# Reshaping a nanobody against a Nostoc PemK/MazF toxin, one variant at a time

The target is a PemK/MazF family toxin from a type II toxin-antitoxin system in Nostoc.

Target sequence: MLQPDLLECGDVVIVTLPTSTPRGREQQGTRPAVVVGIPWAEVRYPMLMIAPLTTQSGSWVFNNPSLYPRLPASAGGLPLSSIVLLDQTRGLDINRVLTYLGTLTPEQYVPIVDGLTQLFRQ

Starting nanobody, with residues numbered sequentially along the chain: EVQLVESGGGLVQPGGSLRLSCTASGMISIILVMGWYRQAPGNQRELAATILSNGKTIYADSVKGRFTISRDKNTVYLQMNSLKPEDTAVYYCHLIIAIGDGDAAEYWGQGTQVTVSS

Predicted starting complex, target first:
Amino acid sequence: MLQPDLLECGDVVIVTLPTSTPRGREQQGTRPAVVVGIPWAEVRYPMLMIAPLTTQSGSWVFNNPSLYPRLPASAGGLPLSSIVLLDQTRGLDINRVLTYLGTLTPEQYVPIVDGLTQLFRQ
Amino acid sequence: EVQLVESGGGLVQPGGSLRLSCTASGMISIILVMGWYRQAPGNQRELAATILSNGKTIYADSVKGRFTISRDKNTVYLQMNSLKPEDTAVYYCHLIIAIGDGDAAEYWGQGTQVTVSS
Repeated sequence: MLQPDLLECGDVVIVTLPTSTPRGREQQGTRPAVVVGIPWAEVRYPMLMIAPLTTQSGSWVFNNPSLYPRLPASAGGLPLSSIVLLDQTRGLDINRVLTYLGTLTPEQYVPIVDGLTQLFRQ
Repeated sequence: EVQLVESGGGLVQPGGSLRLSCTASGMISIILVMGWYRQAPGNQRELAATILSNGKTIYADSVKGRFTISRDKNTVYLQMNSLKPEDTAVYYCHLIIAIGDGDAAEYWGQGTQVTVSS
């Protein structure tokens, strides 16, 4: 659908997340996600790193805001306030990207990078 | 349940124009994108044009300057000018809507044939 060289980190896209058996608590189905990594140079397969979004909130957002950054409505073309699920960051084939919605501002994207850096540098 | 109704396809000579329209009906909440994809025989379906919820438009390089996408509520239009034989394809209406709890749903029209031939 989309060419990989047209996407940038900080883009918000609609993706189709695979389902699995047995069912875990990973996000599934067609939903928004943030592009957080684009593999460089010659790659084996055209993959992206994405973090999915949810509109569901709870104490877990407020108790761990660095892992669950919040985005206001309209950010990156999102119609509703959303939460970035950095603990569900994953690789995804570009063929699973249905469309581009918009791009986060640097102010919106920096907390996402900071949260991922914290997650990966434990 | 969402239905997409397309119209406006047909046979036209090179250099001619056509206007496609597509209306979404049913339980439509928030439209995230509407657009047009096309598929020529033997090829994969490819983006022609899309319009985002904020009104931003995105065009394939092959149609820039010749095609114009616009949206009025639940109806999307594709004005196709300066048509070339390479534009011959089935054009599919594309819709993505937000549904509850942050989910989205994708819908496709049945397709309308555009043939550009001398």

Every structure and every outcome below is computed; nothing has been measured at the bench.

1. The first variant makes three changes to the starting design: L to F at position 52 in CDR2, and A to L at 98 and D to E at 101, both in CDR3. L52 packs on the target's Y100, A98 only grazes P79, and D101 sits close to R31, T54, T55 and Q56 without a firm contact. Predicted binding is reduced. Yet the new residues find partners: F52 reaches Y100 and L101, L98 covers P79 and L80, and E101 hydrogen-bonds to Q56. The framework residue W108 loses M1, but the contacts don't really explain the result.

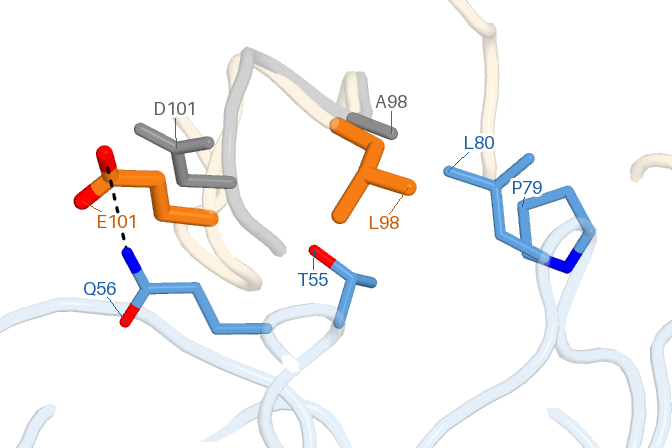
D to E at position 101 and A to L at position 98, near the target's T55, Q56, P79 and L80; old side chains are gray, new ones orange and target residues blue. Each close-up shows one of several predicted models, with close polar atoms joined by dashes; only those that persist from model to model count as bonds in the text.

2. The incumbent is still the starting design, and this variant makes one change to it: L to A at position 52. The leucine lies against the ring of the target's Y100. The variant is expected to be a much weaker binder. A52 comes only loosely near L101, and Y37 in the framework loses M1, although K56 now packs on Y100. Alanine is probably too small to fill the space the leucine occupied.

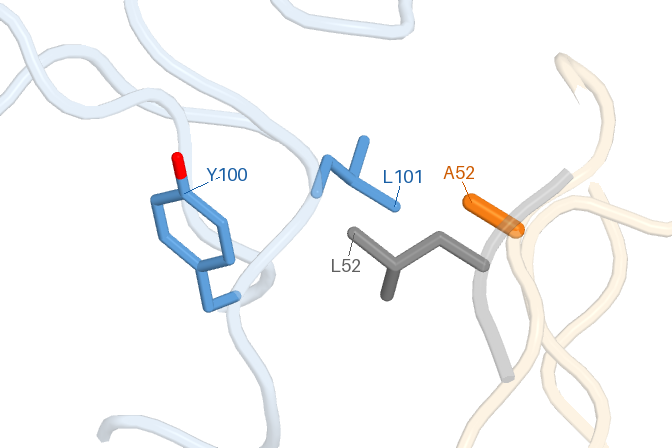
L to A at position 52, beside the target's Y100 and L101.

3. Three CDR3 changes are made to the same incumbent: I to N at position 96, G to N at 102 and E to L at 106. I96 is buried against I14, L98 and T99 of the target, the backbone of G102 hydrogen-bonds to T55, and E106 packs on L98. The variant falls far behind in the prediction, and the model can't place any of the three new residues with confidence. A polar asparagine is a poor match for the greasy surface around I14 and L98, which may be part of the trouble.

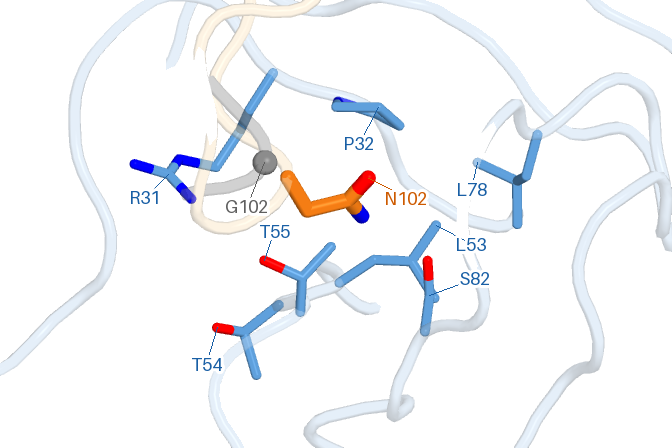
G to N at position 102, near the target's R31, T54 and T55.

4. Here the incumbent takes L to I at position 52, A to G at 98 and G to S at 102. The old residues pack on Y100, skim P79 and hydrogen-bond through the backbone to T55, respectively. By the score, the variant is far inferior. I52 now touches L101 instead of Y100, G98 has no lasting contact, and S102 loses T55 and merely nears R31. S53 does gain a hydrogen bond to the backbone of G77, but Y37, E106 and W108 all let go of the target. The losses outnumber the gains, and no single change can be blamed.

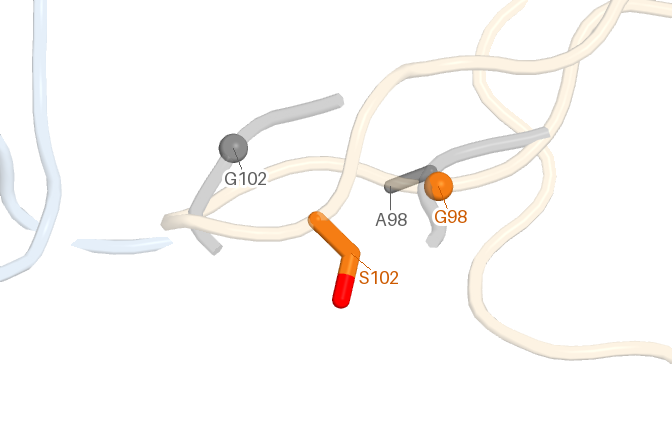
A to G at position 98 and G to S at position 102, with the old binder laid onto the new pose and no target residue close enough to be drawn.

5. This variant changes K to T at position 56 in CDR2, I to Q at 96 and G to L at 102. In the incumbent, K56 hovers near Y100, I96 fills the patch formed by I14, L98 and T99, and G102 holds T55 through its backbone. Predicted binding is greatly reduced, with no reliable placement for the new residues. As with asparagine, a polar glutamine at 96 probably suits that oily patch badly, though the other two changes may contribute.

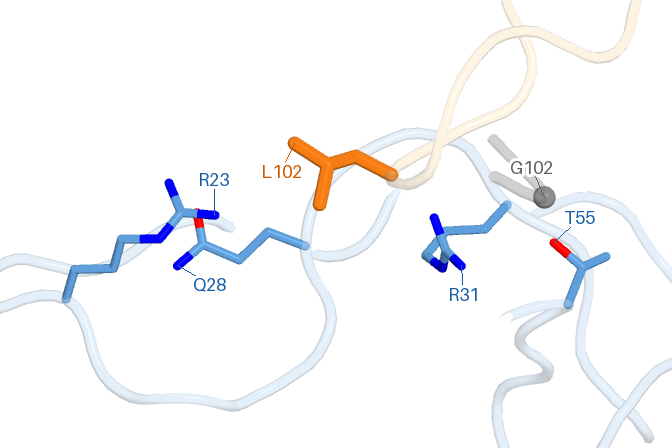
G to L at position 102, laid onto the earlier design's pose, near the target's R31 and T55.

6. A single change follows: K to R at position 56, where the lysine comes near Y100 without gripping it. Predicted binding is essentially unchanged, so the incumbent stays. R56 does hydrogen-bond to Y100 and pack on it, while W108 gives up M1. The positive charge is kept, and the gain and the loss may simply offset each other.

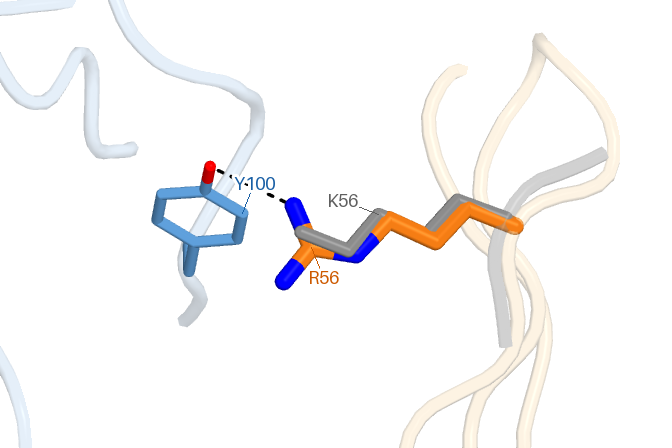
K to R at position 56, next to the target's Y100.

7. Three changes go in together: L to P at position 32 in CDR1, G to A at 102 and A to G at 104. L32 nestles among I14, P79 and L101. G102 holds T55, and A104 packs on I14 and T30 while pairing backbone to backbone with T30. The variant is expected to bind far more weakly, and its new contacts can't be modelled confidently. Proline and glycine both lack the leucine's and alanine's greasy contacts in kind or in size, so a poorer fit is plausible, but the changes can't be separated.

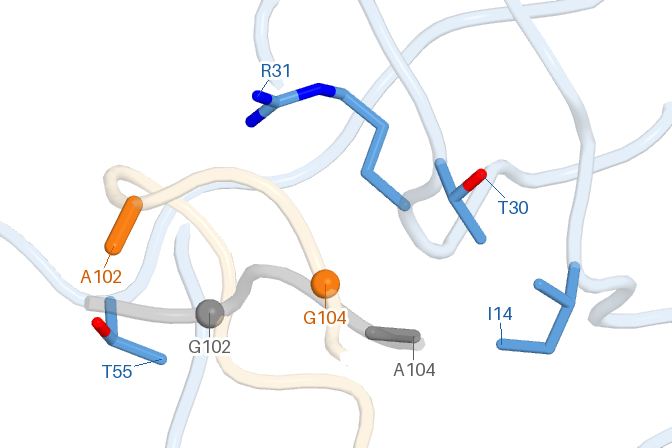
G to A at position 102 and A to G at position 104, near the target's I14, T30, R31 and T55.

8. Now E becomes L at position 106, near the end of CDR3, where the glutamate packs on L98. The change is expected to reduce affinity. L106 only brushes L98, and contacts slip elsewhere: I96 loses I14, while Y37 and W108 both lose M1. Swapping a charged side chain for a greasy one beside a leucine might sound helpful, but here it seems to disturb the surrounding fit.

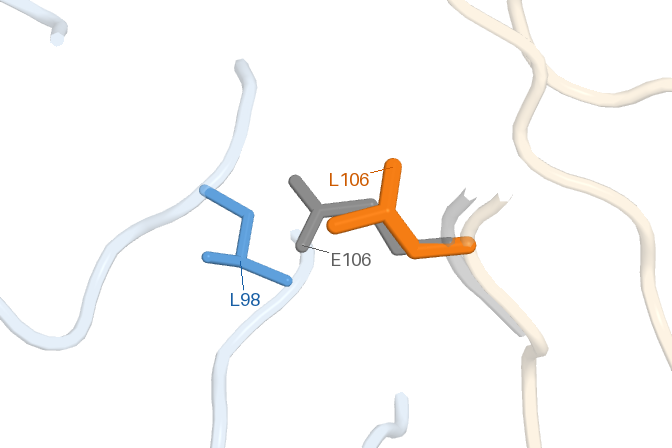
E to L at position 106, beside the target's L98.

9. The next variant combines L to I at position 32, I to H at 96 and A to Y at 104. All three old residues touch I14: L32 also meets P79 and L101, I96 meets L98 and T99, and A104 pairs with T30. The result is far inferior by the score, and the model settles on no dependable contacts for the replacements. Tyrosine is much bulkier than alanine and histidine more polar than isoleucine, so either could upset this close-fitting region.

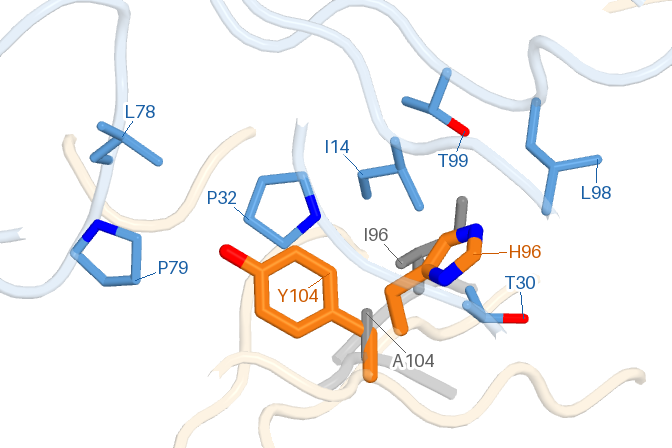
I to H at position 96 and A to Y at position 104, near the target's I14, T30, L98 and T99.

10. Position 106 changes again, this time from E to D, again starting from a glutamate that packs on L98. The variant comes out behind in the prediction. D106 keeps the negative charge and still packs on L98, but I96 loses its hold on I14. Aspartate is one carbon shorter, and that lost reach may be enough to shift the neighbouring loop.

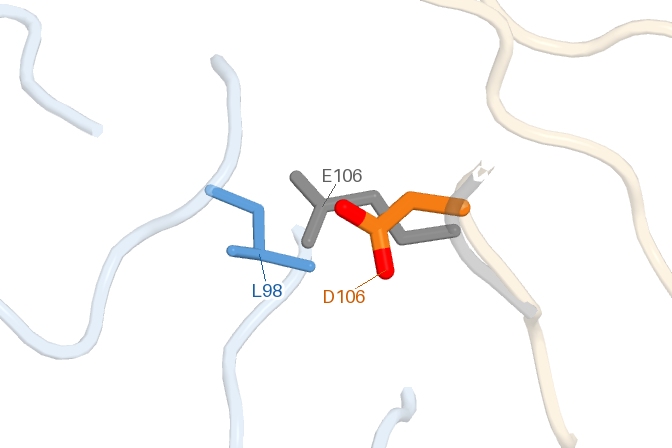
E to D at position 106, beside the target's L98.

11. Two CDR1 changes, L to T at position 32 and V to A at 33, join E to Y at 106. L32 covers I14, P79 and L101, V33 packs on T99, and E106 lies on L98. Predicted affinity drops sharply, and none of the new side chains has a trustworthy position. Threonine is more polar than leucine and alanine is smaller than valine, so hydrophobic cover is probably lost.

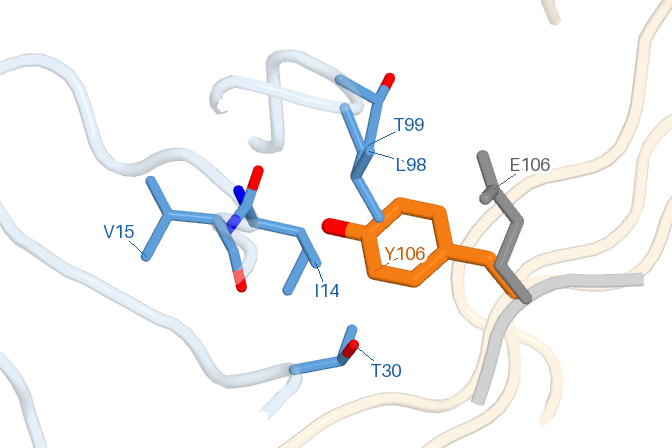
E to Y at position 106, laid onto the earlier design's pose, near the target's I14, T30, L98 and T99.

12. This variant carries L to I at position 52, D to Y at 101 and G to R at 102. In the incumbent these residues pack on Y100, sit close to R31 and its neighbours, and hydrogen-bond to T55. It is expected to be a far weaker binder, without a clear view of the new contacts. One likely problem is charge: the variant removes a negative residue and adds a positive one close to the target's positive R31.

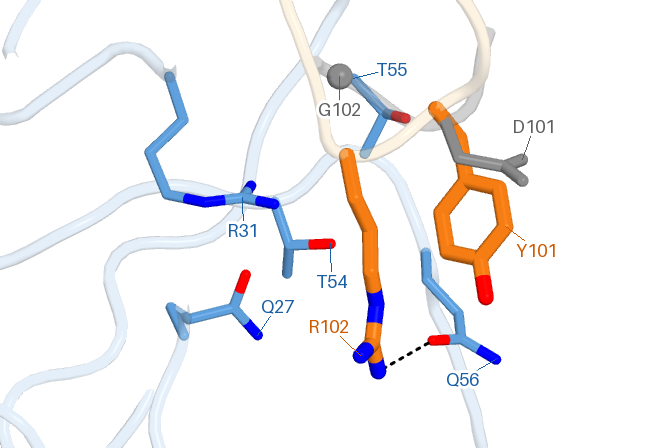
D to Y at position 101 and G to R at position 102, near the target's R31, T54, T55 and Q56.

13. D to Y at position 101 returns, now with L to F at 32 and G to I at 102. L32 touches I14, P79 and L101, D101 lingers near R31, and G102 holds T55. The variant is inferior by the score, despite a busier interface. F32 adds P32 of the target, Y101 packs on Q56, and I102 covers the target's P32, L53, T54 and T55. Against that, G102's backbone bond is gone, I96 loses I14 and W108 loses M1. New bulk may be displacing contacts that matter more.

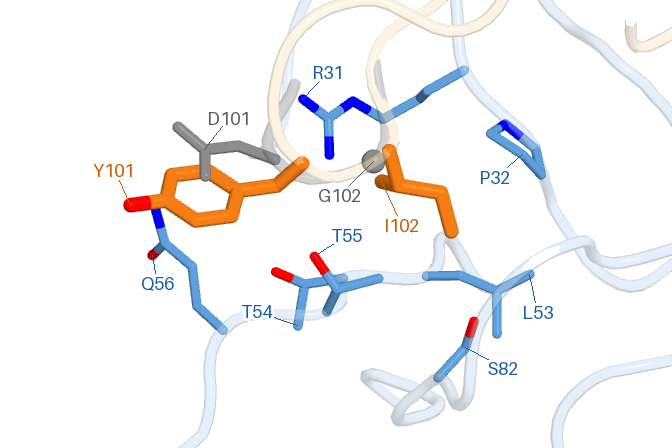
D to Y at position 101 and G to I at position 102, near the target's P32, L53, T54, T55 and Q56.

14. Three changes to V are tried at once: from L at position 32, S at 53 and I at 58, the last two in CDR2. L32 packs on I14, P79 and L101, S53 sits near G77, and I58 packs on Y100. Predicted binding is greatly reduced, and the new interface can't be resolved with confidence. Valine is smaller than leucine or isoleucine, so thinner hydrophobic cover is a reasonable guess.

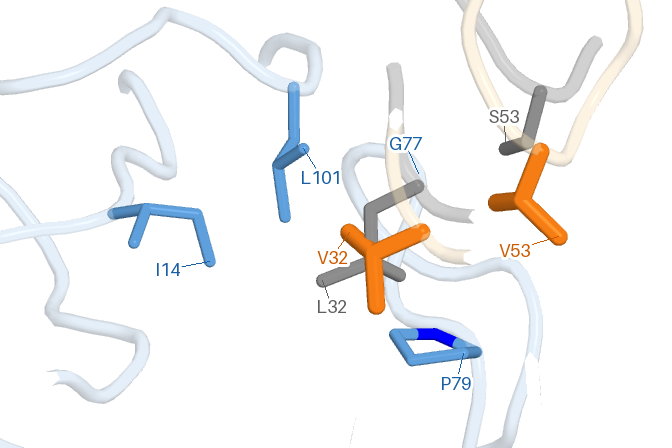
L to V at position 32 and S to V at position 53, near the target's I14, G77, P79 and L101.

15. The incumbent next takes L to I at position 52, A to L at 98 and D to G at 103. L52 packs on Y100, A98 skims P79, and D103 forms a salt bridge with R31. This variant is superior by the score and becomes the new incumbent, carrying all three changes forward. I52 touches both Y100 and L101, L98 packs on L80, and S53 hydrogen-bonds to the backbone of G77. D101 takes over the salt bridge with R31, which may explain why losing D103 is tolerated. The credit belongs to the set, not to any one change.

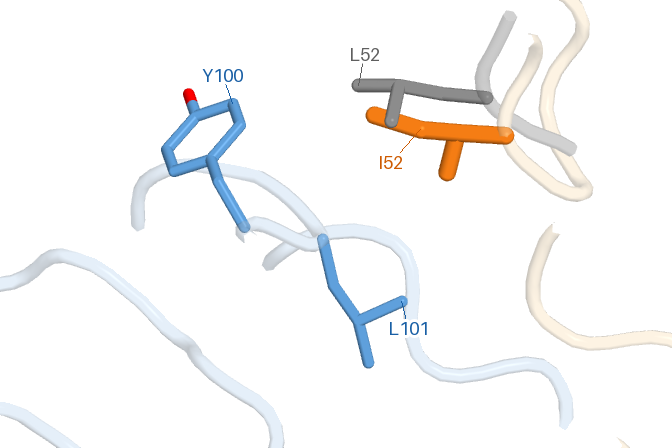
L to I at position 52, beside the target's Y100 and L101.

16. One change is made to this new incumbent: S to P at position 53, where the serine side chain hydrogen-bonds to the backbone of G77. The change is expected to enhance affinity, and P53 is carried forward. The proline gives up that hydrogen bond but packs on G77 and L101, and A104 regains I14, while I52 lets go of L101. Trading a polar contact for a hydrophobic one probably suits this patch.

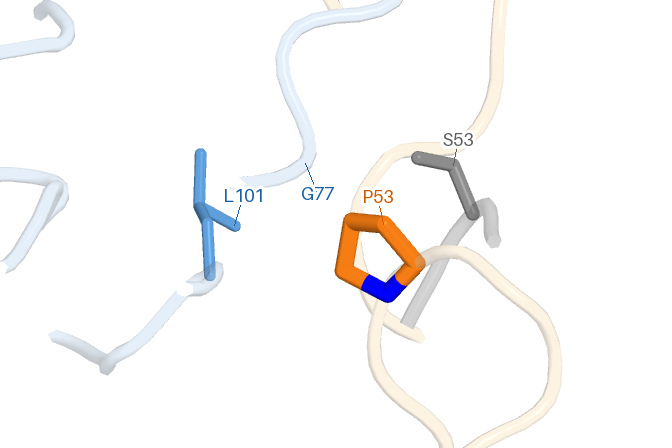
S to P at position 53, beside the target's G77 and L101.

This last incumbent is the overall best. It differs from the start by I52, P53, L98 and G103, and is predicted to be a far better binder.

Final sequence: EVQLVESGGGLVQPGGSLRLSCTASGMISIILVMGWYRQAPGNQRELAATIIPNGKTIYADSVKGRFTISRDKNTVYLQMNSLKPEDTAVYYCHLIILIGDGGAAEYWGQGTQVTVSS

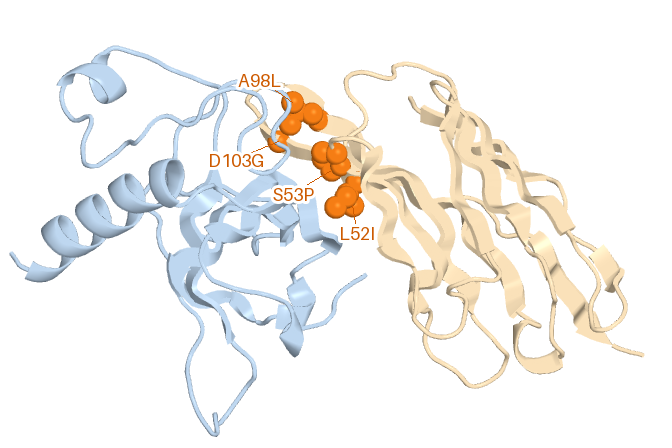
The whole final complex, with the target in pale blue, the binder in pale orange and the changed side chains as orange spheres.

## What this target wants from a binder

The predictions favor a hydrophobic core. Keep I at 96 against I14, L98 and T99; N, Q and H all appear in much weaker variants, though never alone. Position 32 favors L, since P, I, T, F and V all come in losing sets. At 52, a branched or longer greasy side chain is needed near Y100. A alone is predicted to be far worse, while I succeeds or fails depending on its companions. P at 53 is the clearest single gain, resting on G77 and L101. L at 98 can reach L80, but has both a losing and a winning record in combination.

Around T55 and T30, small residues look safest: G at 102, whose backbone bonds to T55, and A at 104. Every replacement tried at either position sits in a losing set. Near R31, avoid adding positive charge. D103 can be given up in the right company, and D101 is worth keeping. Keep E at 106, because both L and D are predicted to be worse there on their own. K or R serves equally well at 56.